Scientist: The target is the putative aminoacrylate peracid reductase RutC from Actinomycetes.

Target sequence: MGKESEVMAITLVNPGGLPAVDVYRQVSIASGSKLVFVAGQVAWDADGVTVGEGDLAAQAEQCYVNVATALAAAGASFADVAKLNVHVVDWTPDKMPLLLEGIERAAARLGVTPAAPATLLGVAALDVPEHLIEVEATAVLD

Starting minibinder: SEKERILAELRRQLAEARAEFKRLLREYARAFERIGDAYDPRDQAILREIMRVFGQLADLYEQIGEVEAQ

Predicted complex (target, then binder):
Amino acid sequence: MGKESEVMAITLVNPGGLPAVDVYRQVSIASGSKLVFVAGQVAWDADGVTVGEGDLAAQAEQCYVNVATALAAAGASFADVAKLNVHVVDWTPDKMPLLLEGIERAAARLGVTPAAPATLLGVAALDVPEHLIEVEATAVLD
Amino acid sequence: SEKERILAELRRQLAEARAEFKRLLREYARAFERIGDAYDPRDQAILREIMRVFGQLADLYEQIGEVEAQ
């Protein structure tokens, strides 16, 4: 038996022909034996109580913490995330600073932040009116 | 140790970048309150700065994690 293969994690790529975007990478290439699908996370605590009503930054923070909690149950972290989907009720570009603030607050608590490709969509509504954001993650493990 | 020295410097840079990020967030809120148009070039310019500093924060979190794992 020769030398063990190096473990291939997620490779992030910004290809030529697409702009470099500061907040995420354009492509993730993942190699592993396990797929982890995280249900869309809304801004609630462990008891199902809404956190940060009317406060997009607080809700974004809670959603990202909830995603991290779900990932940890599978032995994963944001470093293993290949793709994120972010849904914001009634999106307008002026909400971007609030979204990024919430994500950064979560990063400060977790010591890690995702750089994976992300899709951001405005939606008309989520499961209940007080939830302003929902975040879904897909990760890959060896 | 050298690891401790590297982490102290990275954490110092992180604190500086977080302070700049918060300053830009306040600057954007004030500009948007006065202008009220998310597509105005002045608001867009501040947003680009916010996104750039966010990218710096993301890089610093990654670097700290890599060093801590060594």
């Amino acid at each position: 038996m020769g030398k063990e293969s190096e473990v291939m994690a997620i490779t992030l790529v910004n290809p030529g022909g697409l702009p470099a975007v500061d907040v995420y990478r354009q492509v993730s290439i993942a190699s592993g034996s396990k797929l982890v699908f995280v249900a869309g996370q809304v801004a609630w605590d462990a008891d199902g109580v809404t956190v940060g009503e009317g406060d997009l930054a607080a809700q974004a923070e809670q959603c990202y913490v909830n995603v991290a909690t779900a990932l940890a149950a599978a032995g994963a972290s944001f470093a293993d995330v290949a793709k994120l989907n972010v849904h914001v009720v009634d999106w307008t570009p002026d909400k971007m600073p609030l979204l990024l603030e919430g994500i950064e607050r979560a990063a400060a608590r977790l010591g890690v932040t995702p750089a994976a490709p992300a899709t951001l969509l405005g939606v008309a509504a989520l499961d209940v009116p007080e939830h302003l954001i929902e975040v879904e993650a897909t990760a890959v493990l060896d | 140790s050298e690891k401790e020295r590297i982490l102290a410097e990275l954490r110092r840079q992180l604190a500086e970048a977080r302070a700049e990020f918060k300053r830009l967030l306040r600057e954007y809120a004030r500009a948007f309150e006065r202008i009220g148009d998310a597509y105005d070039p002045r608001d867009q310019a501040i947003l680009r700065e916010i996104m750039r500093v966010f990218g710096q924060l993301a890089d610093l979190y990654e670097q700290i994690g890599e060093v801590e794992a060594q």

All structures and effects on binding here are computed from a model's view of the interface, not measured.

What happens when the binder changes from Y to R at position 61?

Colleague: Predicted affinity increases, and this design becomes the reference. On the binder's second helix, Y61 hydrogen-bonds to the target's E104 and the backbone of A108, and lies against A107, G111 and T113. R61 instead forms a salt bridge with E104, hydrogen-bonds to T113 and touches A107 and V112. Binder F54 and A58 also gain contact with T113, while binder R18 loses its packing against E104 but keeps its salt bridge. Pairing a positive charge with that glutamate probably contributes to the gain.

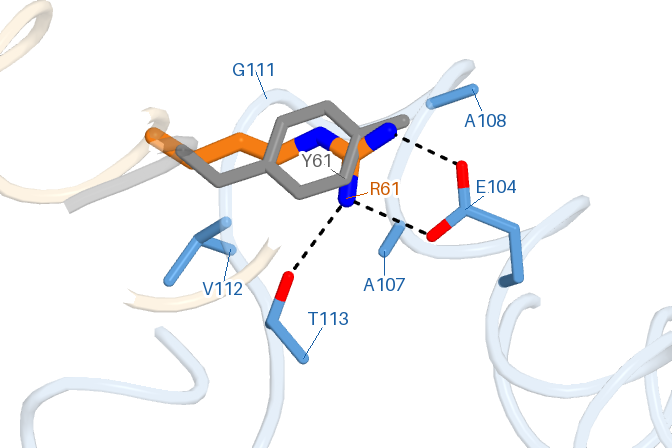
Y to R at position 61, with the old side chain in gray, the new one in orange, and target E104, A107, A108, G111, V112 and T113 in blue. Each close-up shows one of several predicted models, with close polar atoms joined by dashes; a bond that most other predictions lack is treated as absent in the text.

Scientist: What about D to E at position 59?

Colleague: That is predicted to be harmless but no help, so the reference stays. Neither side chain makes a lasting contact with the target from this spot on the second helix, and the charge is the same.

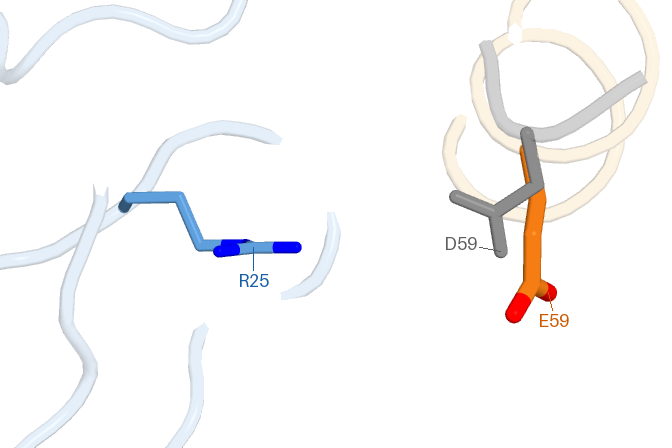
D to E at position 59, with target R25.

Scientist: How does R to K at position 18 fare together with L to F at position 47?

Colleague: Predicted binding is much weaker. On the first helix, R18 forms a salt bridge with target E104, whereas the shorter lysine only grazes E104 and A108. On the second, L47 rests against target M96 and P97, and phenylalanine keeps only P97. Either loss could matter, and this trial cannot separate them.

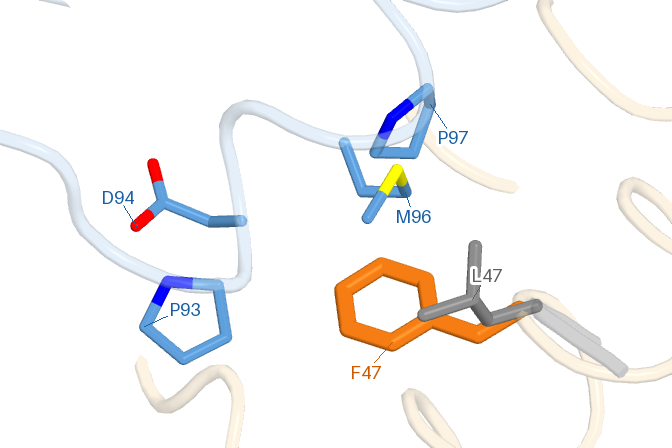
L to F at position 47, with target P93, D94, M96 and P97.

Scientist: And L to F at position 57?

Colleague: Predicted affinity is about the same, and the reference keeps leucine. Both side chains reach from the second helix to target E104, and the ring also meets T113. A salt bridge appears between binder D59 and target R25 as well, but these additions bring no evident benefit.

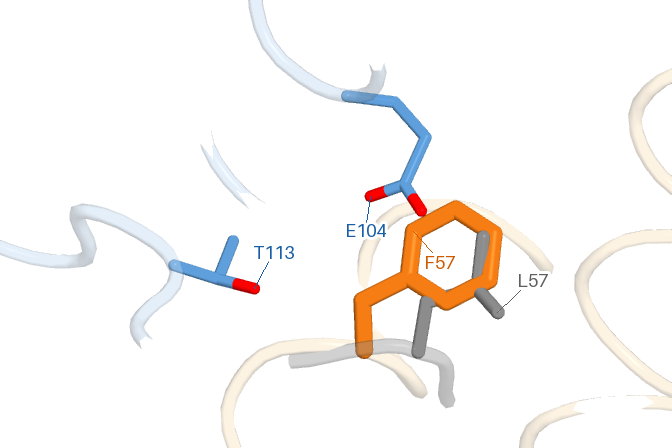
L to F at position 57, with target E104 and T113.

Scientist: The next trial combines A to K at position 29 with A to G at position 58. What is the result?

Colleague: The pair is predicted to be helpful, and both changes enter the reference. Position 29, on the first helix, has no stable target contact with either residue. On the second helix, A58 sits against target T113, which glycine only brushes. Removing the methyl group might ease a tight fit, but the contacts don't explain the gain or show which change supplies it.

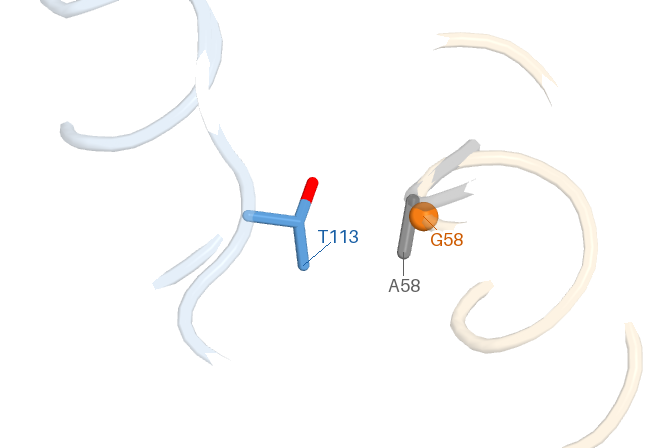
A to G at position 58, with target T113.

Scientist: What does L to F at position 25 do?

Colleague: Predicted affinity decreases sharply. L25, on the first helix, lies against target P97 and E101. Phenylalanine keeps P97 but trades E101 for L98. Both side chains are hydrophobic, so the trouble is probably shape, with a broad, rigid ring fitting poorly where a branched leucine sits.

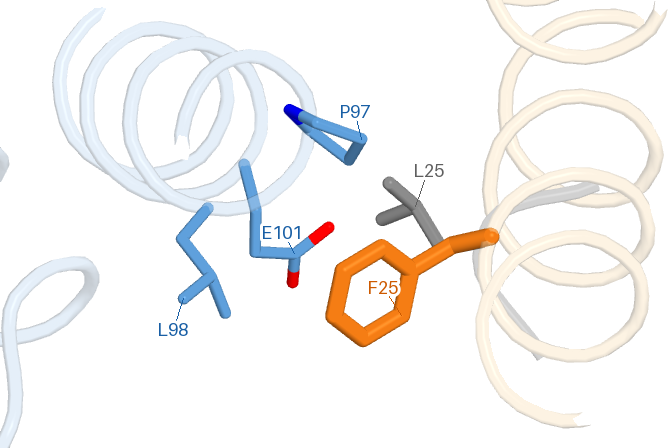
L to F at position 25, with target P97, L98 and E101.

Scientist: How about G to Y at position 55?

Colleague: Predicted binding is weaker. G55, on the second helix, hardly reaches target D22, while tyrosine rests against it. The added contact may cost more than it returns, since a bulky ring could crowd that target loop or shield the aspartate from water.

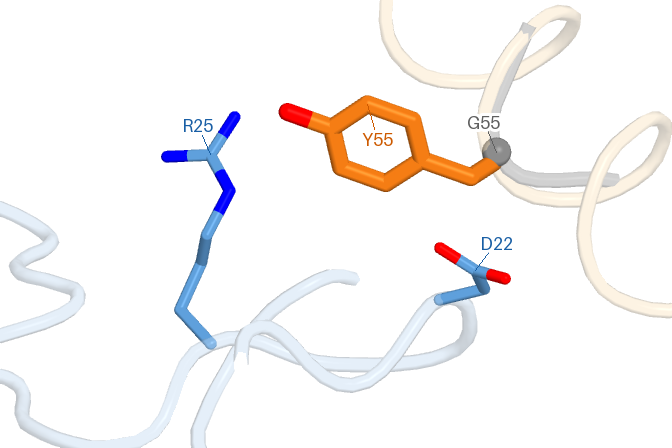
G to Y at position 55, with target D22 and R25.

Scientist: What comes of R to L at position 61?

Colleague: The change is predicted to be harmful. Leucine retains contact with target A107 but gives up the salt bridge to E104, the hydrogen bond to T113 and the contact with V112. That suggests arginine's reach and charged tip do work that a shorter, nonpolar side chain cannot.

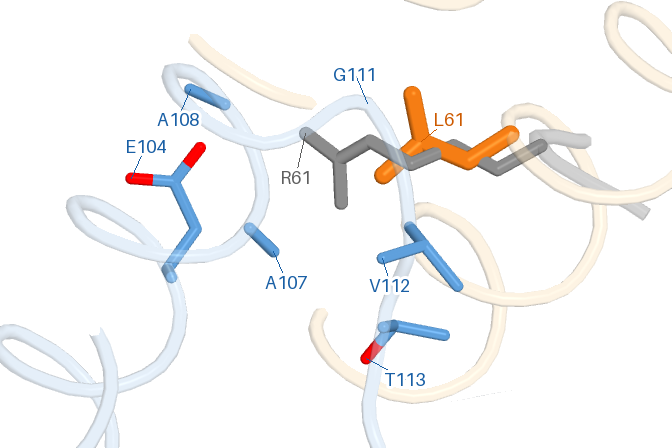
R to L at position 61, with target E104, A107, V112 and T113 among the residues shown.

Scientist: Suppose M to E at position 51 comes with L to K at position 57.

Colleague: Predicted affinity decreases greatly. Both positions are on the second helix. E51 touches target V23 as methionine does, and K57 keeps the contact with target E104 while adding a salt bridge to it. Binder D59 also pairs with target R25. The contacts alone therefore don't explain the drop. Burying a charge beside nonpolar V23 may be costly, or lysine may crowd the binder arginines already at E104, but neither change is isolated.

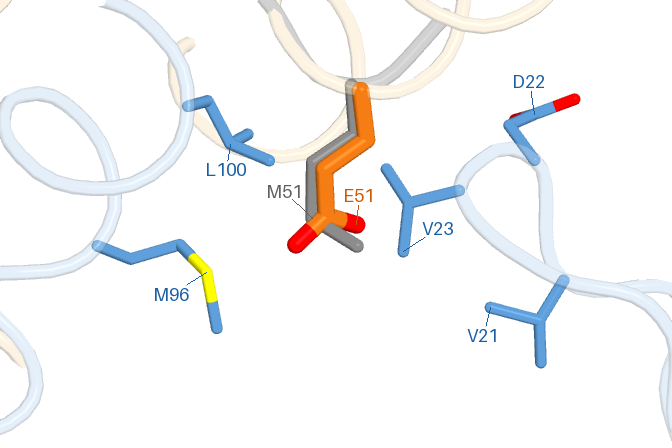
M to E at position 51, with target V21, D22, V23, M96 and L100.

Scientist: What is the effect of R to L at position 52?

Colleague: Predicted binding is essentially unchanged, so the reference stands. Either residue just skims target D22 from the second helix, which suggests the position is too peripheral for its charge to matter much.

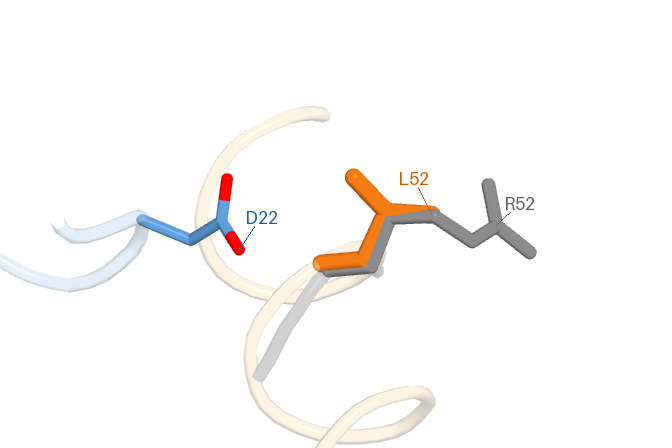
R to L at position 52, with target D22.

Scientist: And D to E at position 59 along with E to H at position 62?

Colleague: Together they are predicted to be harmless, with no gain to carry forward. In the reference, these acidic residues of the second helix make only glancing contact with target R25, and their replacements make none that persists. Those light touches seem dispensable.

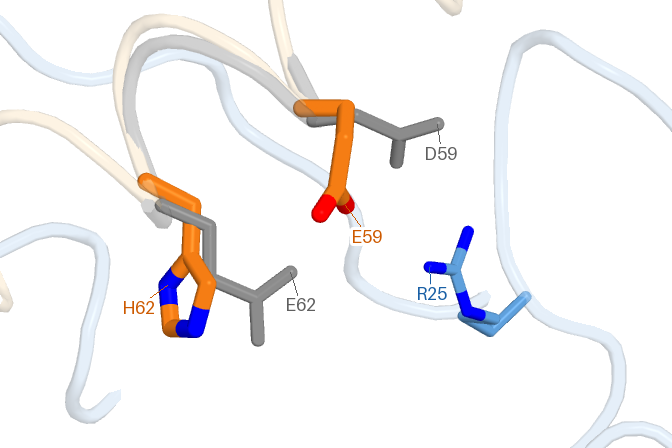
D to E at position 59 and E to H at position 62, with target R25.

Scientist: How does the trial with L to S at position 47 and F to R at position 54 turn out?

Colleague: It is predicted to be very harmful. Serine loses leucine's hold on target M96 and P97. F54, on the second helix, nestles among target V23, L100, I103, E104 and T113. Arginine keeps only V23 and T113 of those, though it hydrogen-bonds to the backbone of V23 and P114. Elsewhere, binder L25 gains target L100, but binder F21, A38 and Y39 lose contact with target E101, D94 and P93, respectively. The new hydrogen bonds apparently cannot replace so much lost packing, although each change's share is unknown.

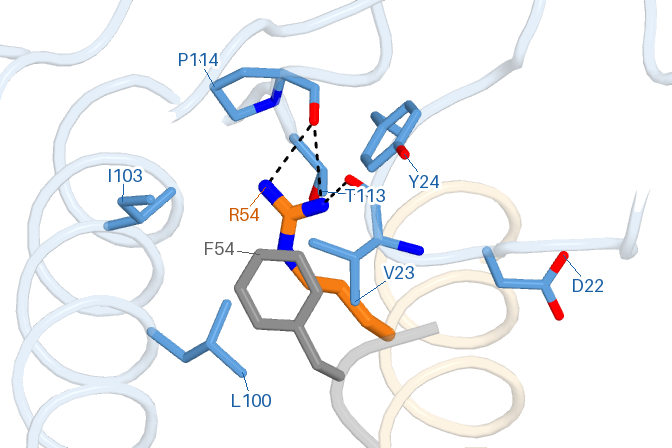
F to R at position 54, with target D22, V23, Y24, L100, I103, T113 and P114.

Scientist: What about R to F at position 18?

Colleague: Predicted affinity decreases. The ring lies against target E104 but cannot form arginine's salt bridge, and a new contact between binder R61 and target G111 does not make up the difference. This points to the charge pairing as the useful feature of R18.

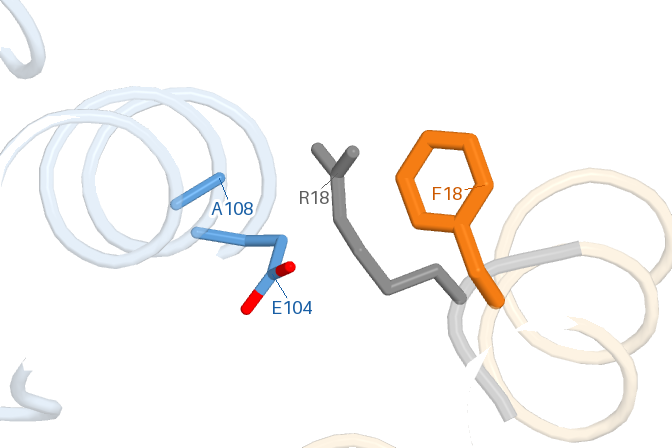
R to F at position 18, with target E104 and A108.

Scientist: What follows from F to K at position 21?

Colleague: Predicted binding is far weaker. From the first helix, F21 covers target L100, E101 and E104, and lysine swaps all that for a salt bridge with E101. The effects spread: binder R18 loses its bridge to target E104, and binder L25 and L47 lose target E101 and M96. Binder L47, R52 and F54 pick up target P93, D22 and E101, respectively. The ring probably seats the helix by covering the leucine and the glutamates' carbon stems, so nearby acids need not call for a positive charge.

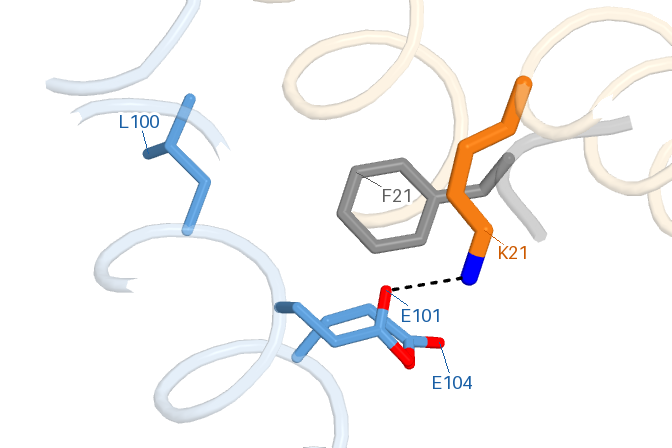
F to K at position 21, with target L100, E101 and E104.

Scientist: How do F to W at position 54 and G to L at position 58 do together?

Colleague: The combination is predicted to be harmful. Tryptophan keeps target V23, L100, I103 and T113 and adds a hydrogen bond to the L100 backbone, but loses E104. L58 presses against target T113 and A115, and binder D59 forms a salt bridge with target R25. Enlarging residues a helical turn apart may overfill the space, though either change alone could be responsible.

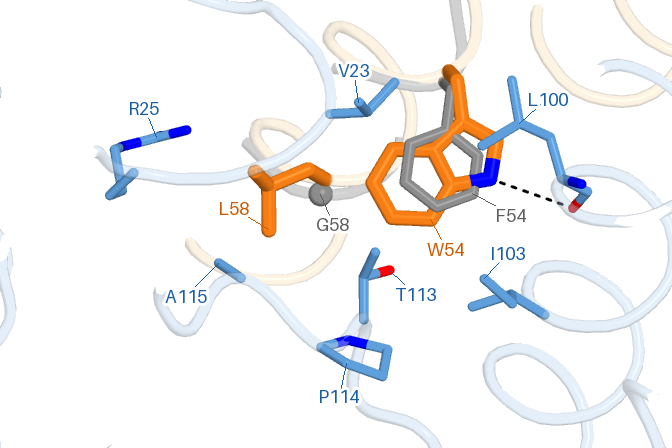
F to W at position 54 and G to L at position 58, with target V23, R25, L100, I103, T113, P114 and A115.

Scientist: And A to N at position 38?

Colleague: Predicted affinity decreases. A38 sits in the loop between the binder's helices, tucked against target P93 and D94, while asparagine makes no consistent contact. The larger, polar side chain may not suit that close approach. Binder Y28 gains a hydrogen bond to the target's D94 backbone, and binder K29 a salt bridge to target E101, but these evidently don't compensate.

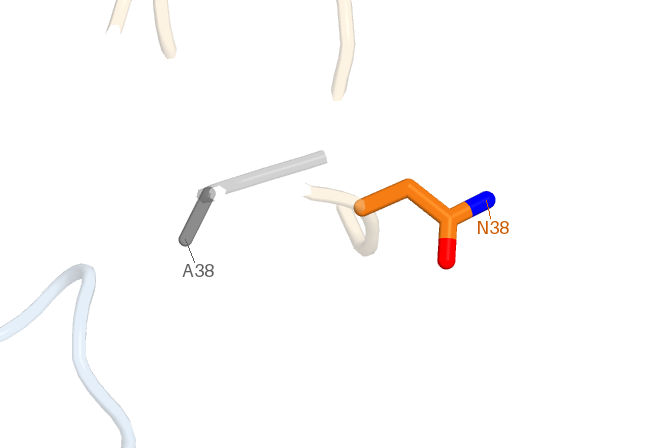
A to N at position 38, with the old binder laid onto the new pose and no target residue close enough to draw.

Scientist: What happens with L to P at position 57 plus R to Y at position 61?

Colleague: Predicted binding is weaker. Proline loses leucine's contact with target E104 and scarcely reaches T113. Tyrosine touches target A107, A108, G111 and V112 and hydrogen-bonds to the A108 backbone, but lacks arginine's bonds to E104 and T113. The first trial suggests that returning to tyrosine has a cost, and proline tends to disrupt helices, so both may contribute.

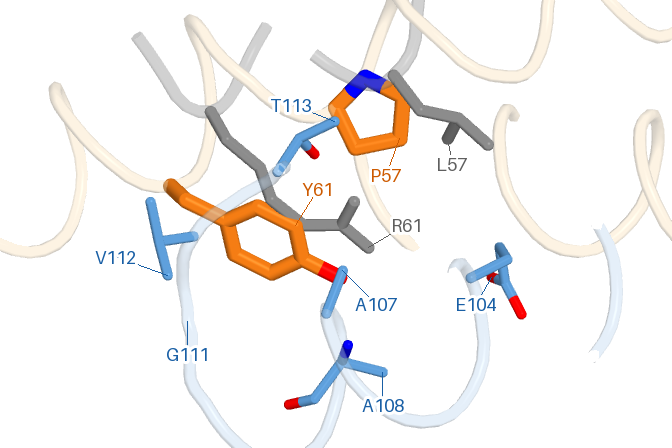
L to P at position 57 and R to Y at position 61, with target E104, A107, A108, G111, V112 and T113.

Scientist: What does D to L at position 43 do?

Colleague: Predicted binding is stronger, and L43 joins the reference. Neither residue has a steady target contact from this position early in the second helix, so the contacts offer no explanation. Leucine favors helices more than aspartate does and might steady the binder, but that is conjecture.

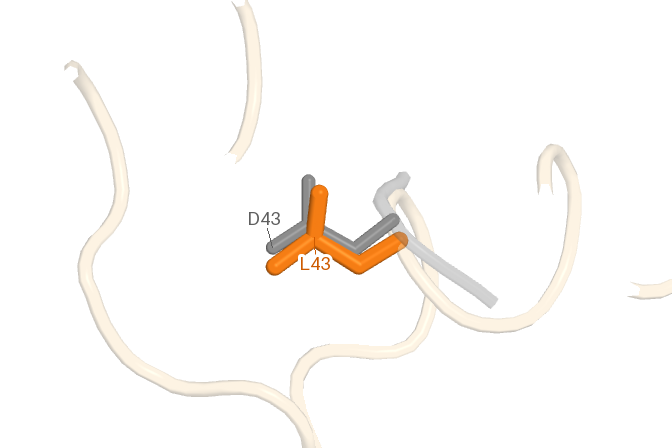
D to L at position 43, with no target residue close enough to draw.

Scientist: How about K to A at position 29?

Colleague: Predicted affinity hardly moves, and the reference keeps K29. Neither residue holds on to the target. Because this undoes half of the earlier paired change at no clear cost, G58 is the likelier source of that gain, although L43 is now present too.

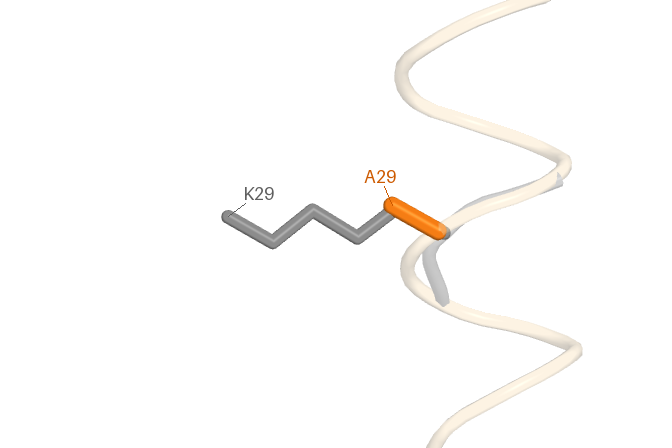
K to A at position 29, with no target residue near enough to show.

Scientist: Which design is best overall?

Colleague: The one carrying Y to R at position 61, A to K at position 29, A to G at position 58 and D to L at position 43. Its predicted binding is much stronger than the starting design's, and its interface is modelled with confidence.

Final sequence: SEKERILAELRRQLAEARAEFKRLLREYKRAFERIGDAYDPRLQAILREIMRVFGQLGDLREQIGEVEAQ

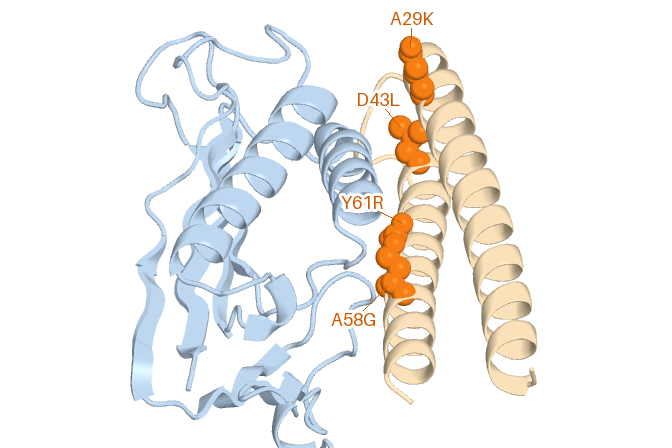
The whole final complex, with the target in pale blue, the binder in pale orange and the side chains that differ from the start as orange spheres.

Scientist: So what does this target want from a binder?

Colleague: The predictions favor a closely fitted hydrophobic face against the target helix running through P97, L100 and E104, and against nearby V23. Single changes support an aromatic ring at binder position 21 and leucine at 25. Nonpolar L47, M51 and F54 also look important, though that evidence comes from paired changes, and position 57 accepts leucine or phenylalanine. Binder Y28, F32, Y39 and I50 add contacts around target P93, D94 and P97 but are untested.

Around that face, the predictions favor arginines at binder positions 18 and 61, both paired with target E104, and small residues at 38, 55 and probably 58. They also prefer leucine to aspartate at 43, for no reason visible in the contacts, while 29, 52, 59 and 62 tolerate the changes tried. They argue against replacing the central hydrophobic residues with charged ones, or adding bulk at 25 or 55, even when a new salt bridge or contact appears.